The target, a putative bacterial pterin-4-alpha-carbinolamine dehydratase, posed a problem of mixed chemistry. Its site combined a strand with backbone groups available for hydrogen bonding, a helix with a largely nonpolar face, and a polar region rich in histidines. A 67-residue minibinder had to complement these surfaces with a single fold.

Target sequence: MPRLDEQRIAELLAGLEGWQRQGDAIVKEFRCGDFSGSVRFVARVAEVADQLNHHPDVEISWDRVRLSLTTHSQGGLTERDFELARRIDELAAE

Starting binder, the first reference: GIEIRKYIYETKYKKNGKIKYSPVEITIEKDKDKDKDKDKGKKIIIKYFDGNIPLLEVLDFVLSLLQ

The two are predicted to dock like this:
């Protein structure tokens, strides 16, 4: 999966809500109520990430989960990062 | 201050007999000055390097470290 150019990244990012570009990654924070909520959310994300075989970097701070998506082998963002982002947003909306 | 512990997690199972390793880096930070609630002062960071270890397995390991 090749690294995306800047125009494609801008198009894909414009179709998302709340994801922000940080260097070679896109990042979003989710509020999960408490630590148990954060763990449950990460477990749901994990099921999707494991199915796609593409995993976020995860930060859990009590009731907050920050997810960072990038493709390290490509040195930047790929279509797989944006697919994962859309699936994560679908989980959060449920 | 902040107490930091770092772990390198490798899966317990081999896949397809290949020798390729895909470790996951886990960092647990405790901010002793932030809050009175011990859970609120903890930050857990899980970093993948394009690895294929199931995140559910990594999460289970992380939770075992918090007990």

All structures and outcomes here were predicted by computation, and none was checked by experiment.

## Variant 1: G51P, N52H

If tested, G51P with N52H should come out behind the reference. The backbone of binder Gly51 had hydrogen-bonded to target His55, and proline, which is rigid and lacks an amide hydrogen, lost that bond. Binder His52 found no steady partner, while binder Asp50 lost contacts with target His72 and Ser73. The loop may have been distorted.

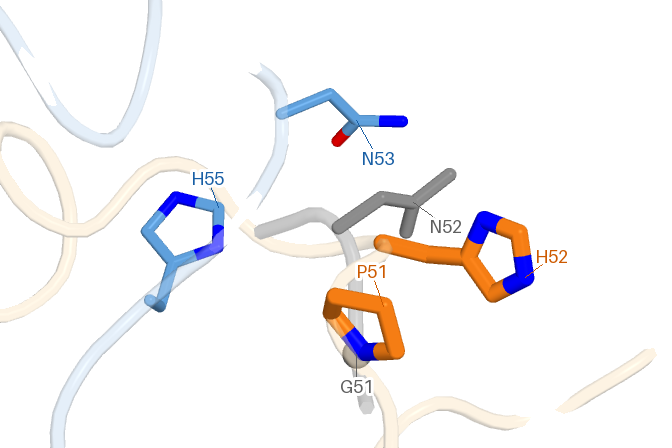
G51P and N52H are shown near target Asn53 and His55, with old side chains gray, new ones orange and target residues blue. Throughout, dashed lines are the polar contacts of just the one model drawn; the discussion ignores those that don't recur across predictions.

## Variant 2: K43H, I46F, N52T

Together, K43H, I46F and N52T were a large predicted loss for binding. On the binder's third strand, His43 replaced a salt bridge to target Glu59 with hydrogen bonds to Glu59 and Ser61. Binder Phe46 kept its backbone bond to target Val58 and added packing there, while Thr52 stayed peripheral. Lost charge pairing or aromatic bulk could have been responsible.

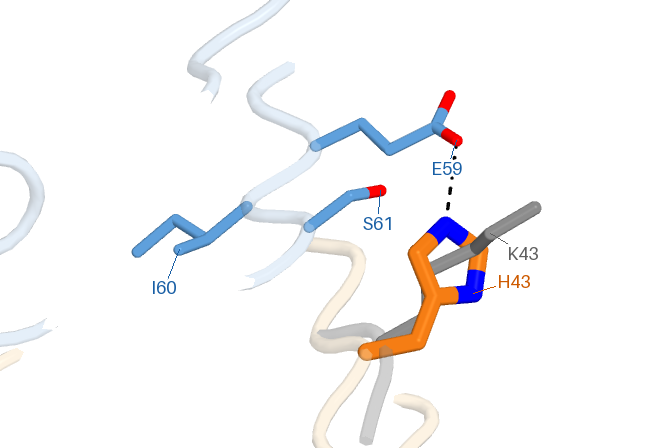
K43H is shown with target Glu59, Ile60 and Ser61.

## Variant 3: N52Y, P54K

As for N52Y with P54K, the design ended up binding worse in the model. Binder Tyr52 only grazed target Asn53, as asparagine had, and Lys54 settled against target Asp50. These contacts did not explain the decline.

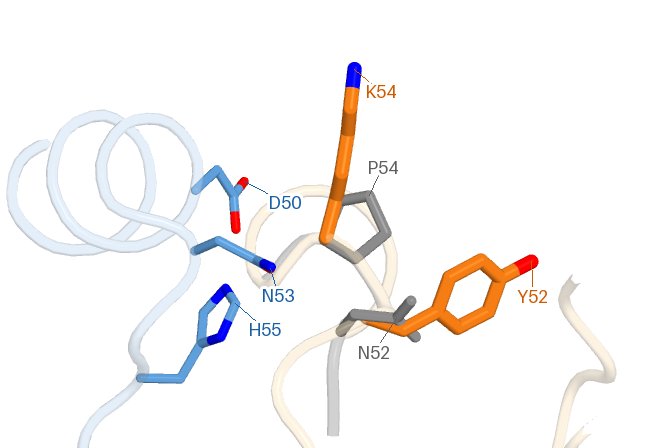
P54K and N52Y appear beside target Asp50, Asn53 and His55.

## Variant 4: Y48N, L59K, L66P

Predicted binding after Y48N, L59K and L66P moved sharply downward. No reliable complex emerged. In the reference, binder Tyr48 lay against target His55, Leu59 against target Val42 and Ala43, and Leu66 against target Phe35. A charge facing nonpolar residues and a proline in the binder's helix were both plausible liabilities.

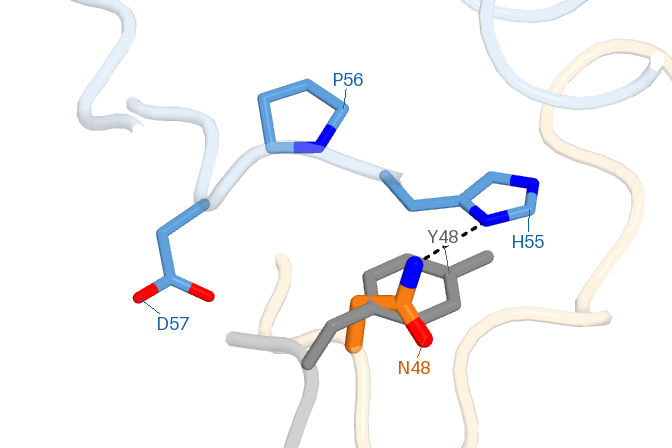
Y48N is shown with target His55, Pro56 and Asp57.

## Variant 5: N52Y, L55V

In a test, N52Y with L55V would be expected to fall far behind the reference. The binder could not be placed with confidence. Its Leu55 had touched target Ala46 and made a backbone hydrogen bond to target Asp50. Valine, shorter and less suited to helices, may have unsettled that anchor, although its effect was not isolated.

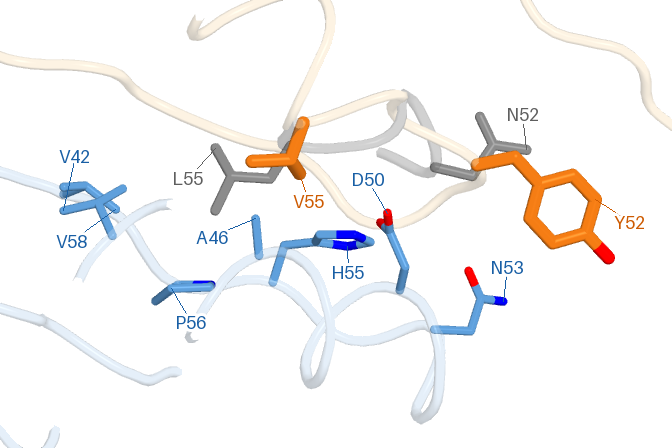
L55V and N52Y appear with target residues including Ala46, Asp50 and Asn53.

## Variant 6: D39N, G51D

D39N with G51D was a predicted gain for binding, and this variant became the reference. Binder Asp51 kept glycine's backbone bond to target His55, added hydrogen bonds to His54 and the His55 backbone, and rested against Asn53 and His54. A carboxylate plausibly suited this donor-rich loop. Binder Asn39 also reached target Phe35, so neither swap could take sole credit.

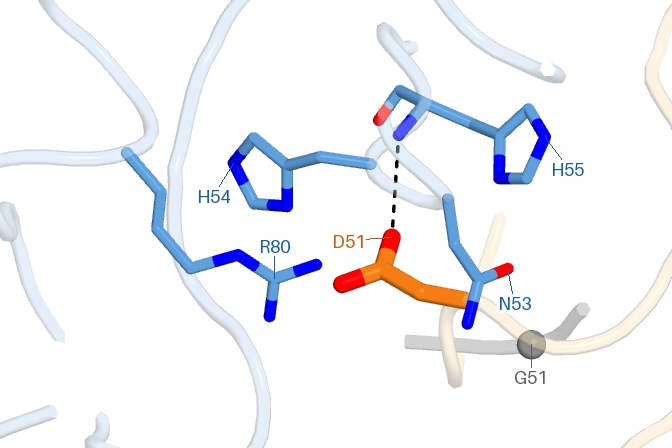
G51D is shown with target Asn53, His54, His55 and Arg80.

## Variant 7: Y48P, D51G, L56K

With Y48P, D51G and L56K, modelled binding ended up far worse. Binder Pro48 lost the backbone bonds to target Asp57 and His72, Gly51 surrendered the carboxylate contacts, and Lys56 no longer bonded to target Asp50. Losing hydrogen bonds at three places probably explained the size of the drop.

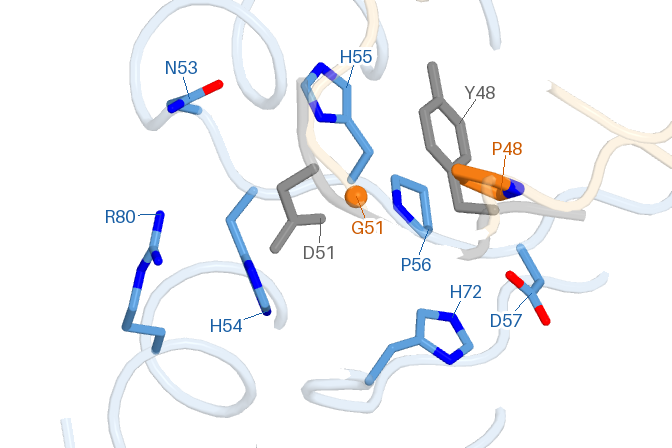
Y48P and D51G appear with target residues including His54, His55, Asp57 and His72.

## Variant 8: Y21I, D60N

Per the model, binding after Y21I and D60N moved neither up nor down appreciably. Neither binder position touched the target steadily before or after, and the swaps were not kept.

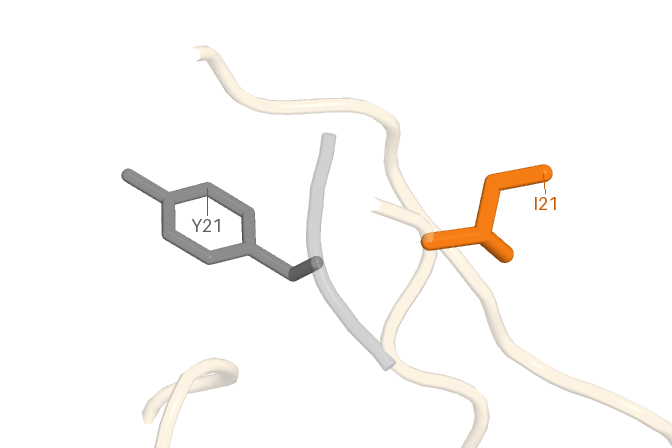
Y21I is shown with no target residue near enough to draw.

## Variant 9: D51G, I53V

If assayed, D51G with I53V should trail the reference. Binder Gly51 merely brushed target His55, where aspartate had made a hydrogen-bond network, and binder Val53 remained marginal, like isoleucine. The missing carboxylate was the likelier cause.

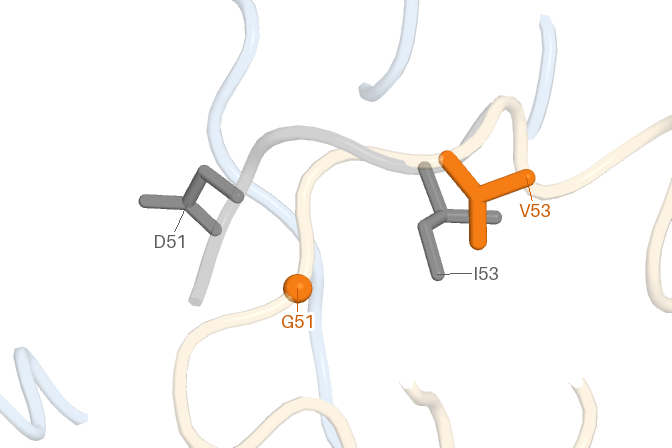
D51G and I53V are shown with the old binder overlaid on the new pose and no target residue close enough to draw.

## Variant 10: K43R, L59F

K43R with L59F was a large loss for computed binding. Binder Arg43 preserved the salt bridge to target Glu59, and Phe59 extended leucine's contacts to target Val39 and Ile60. However, binder Ile46 lost its packing against target Val58, and Asp51 its bond to target His54. The larger ring may have shifted the interface, touching more residues while fitting less well.

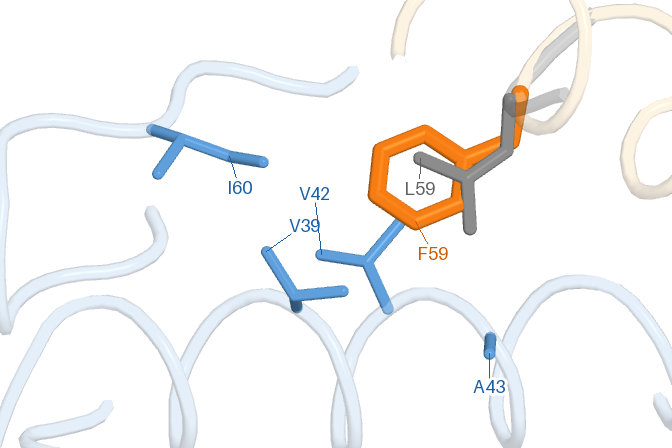
L59F appears among target Val39, Val42, Ala43 and Ile60.

## Variant 11: K42I, P54K

As for K42I with P54K, the design was predicted to bind better and became the reference. Binder Lys54 reached target Asp50, which proline had scarcely touched, bringing opposite charges together. Binder Ile42 made little contact, but its strand-favoring shape may have steadied the neighboring residues. Since P54K had also appeared in the unfavorable variant 3, the accompanying changes seemed to matter.

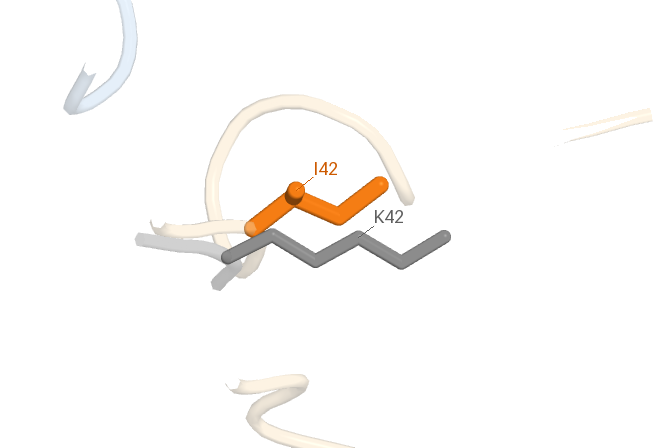
K42I is shown with no target residue within drawing range.

## Variant 12: L56K, D60N

Modelled binding after L56K and D60N stayed about level, leaving the reference unchanged. Binder Lys56 gave up packing against target Ala46 but retained contact with Glu47 and the backbone bond to target Asp50. Binder position 60 still had no steady partner.

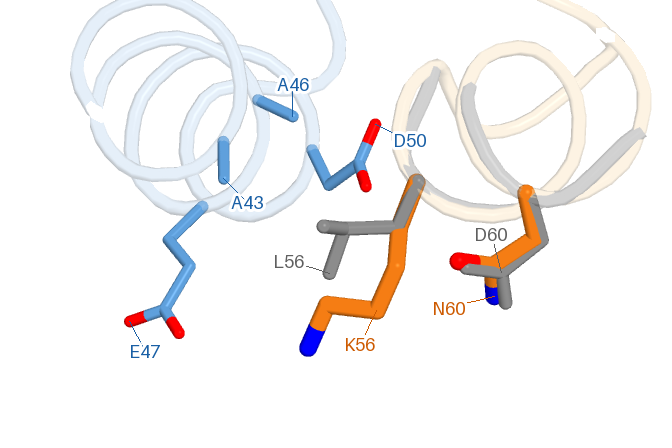
L56K and D60N appear with target Ala43, Ala46, Glu47 and Asp50.

## Variant 13: N39D, F49Y, L56K

If tested, N39D, F49Y and L56K should come out roughly even with the reference, which was retained. Contacts at binder positions 39 and 49 were unchanged. Binder Lys56 kept only its backbone bond to target Asp50, suggesting that side-chain packing there was dispensable.

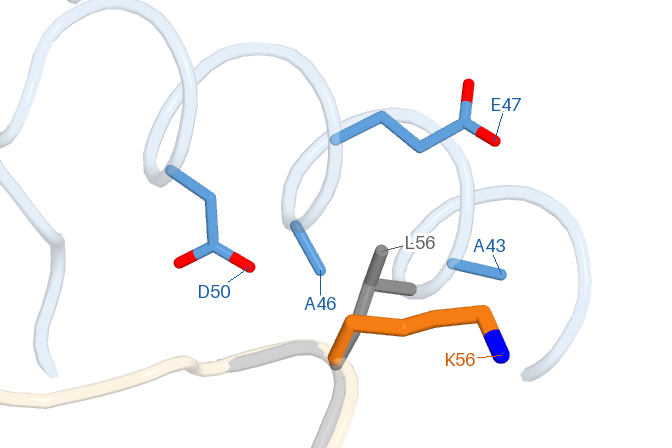
L56K is shown beside target Ala43, Ala46, Glu47 and Asp50.

## Variant 14: D51G, K54F

D51G with K54F was a predicted loss for binding. Binder Gly51 held none of aspartate's contacts, and Phe54 only skimmed target Asp50, where lysine had packed. Nearby binder residues gained contacts with target His55, apparently too little to replace the two charged side chains.

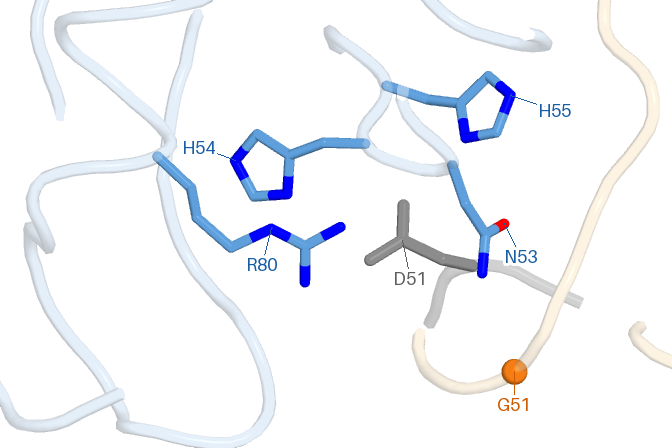
D51G appears with target Asn53, His54, His55 and Arg80.

## Variant 15: I46N, D51L, L55Y

With I46N, D51L and L55Y, predicted binding ended up far worse. No dependable arrangement was found, so only the old contacts offered clues. The swaps made the binder's partner for target Val58 polar, removed the carboxylate beside target His54, and enlarged the residue seated against target Ala46 and Pro56.

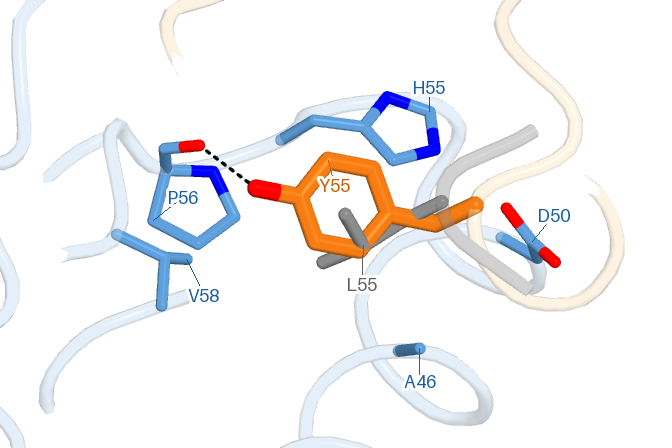
L55Y is shown with target Ala46, Asp50, His55, Pro56 and Val58.

## Variant 16: K40I, K47E, Y48T

Per the model, binding after K40I, K47E and Y48T moved upward, and all three were kept. Binder Thr48 retained the backbone bonds to target Asp57 and His72, exchanging tyrosine's packing against His55 for hydrogen bonds to Asp57 and the Pro56 backbone. A short hydroxyl side chain apparently suited this spot. Binder Glu47 largely withdrew from the like-charged target Asp57, while Ile40 maintained contact with target Trp62. Binder Ile42 gained a backbone bond to that tryptophan, and Asp51 a salt bridge to target Arg80. The three swaps' contributions could not be separated.

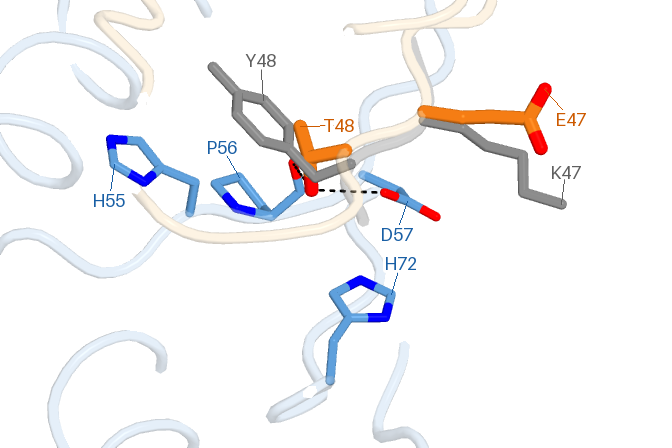
Y48T and K47E appear with target His55, Pro56, Asp57 and His72.

## What the predictions favored

Variant 16 was the best overall and was predicted to bind far better than the start. It carried D39N, K40I, K42I, K47E, Y48T, G51D and P54K.

Final sequence: GIEIRKYIYETKYKKNGKIKYSPVEITIEKDKDKDKDKNIGIKIIIETFDDNIKLLEVLDFVLSLLQ

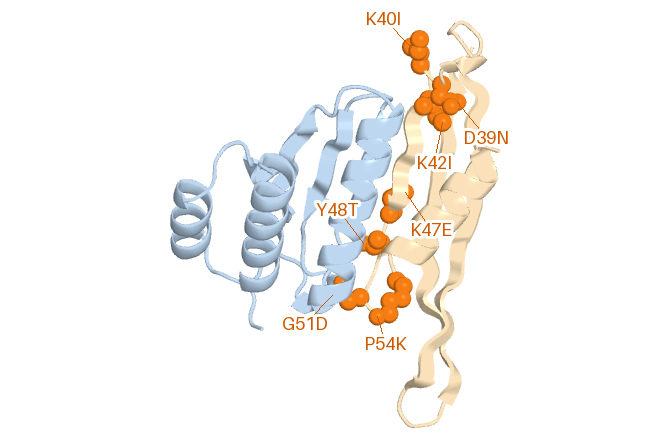
The final complex is shown with the target pale blue, the binder pale orange and side chains that differ from the start as orange spheres.

Because swaps always came in groups, individual preferences remained inferences. Along the strand, the predictions favored binder Ile42, Ile44 and Ile46 pairing backbones with target Trp62, Ile60 and Val58, plus Lys43 opposite target Glu59. In the binder's loop, they favored a small hydroxyl side chain at 48, a carboxylate at 51 for target His54, His55 and Arg80, and, less clearly, lysine at 54. On its helix, Leu55, Leu59, Leu63 and Leu66 covered the target's nonpolar face, while position 56 tolerated lysine when its backbone bond survived.

The predictions argued against removing binder Asp51, placing proline at 48, 51 or 66, and changing the size or polarity of the aliphatic side chains at 46, 55 and 59.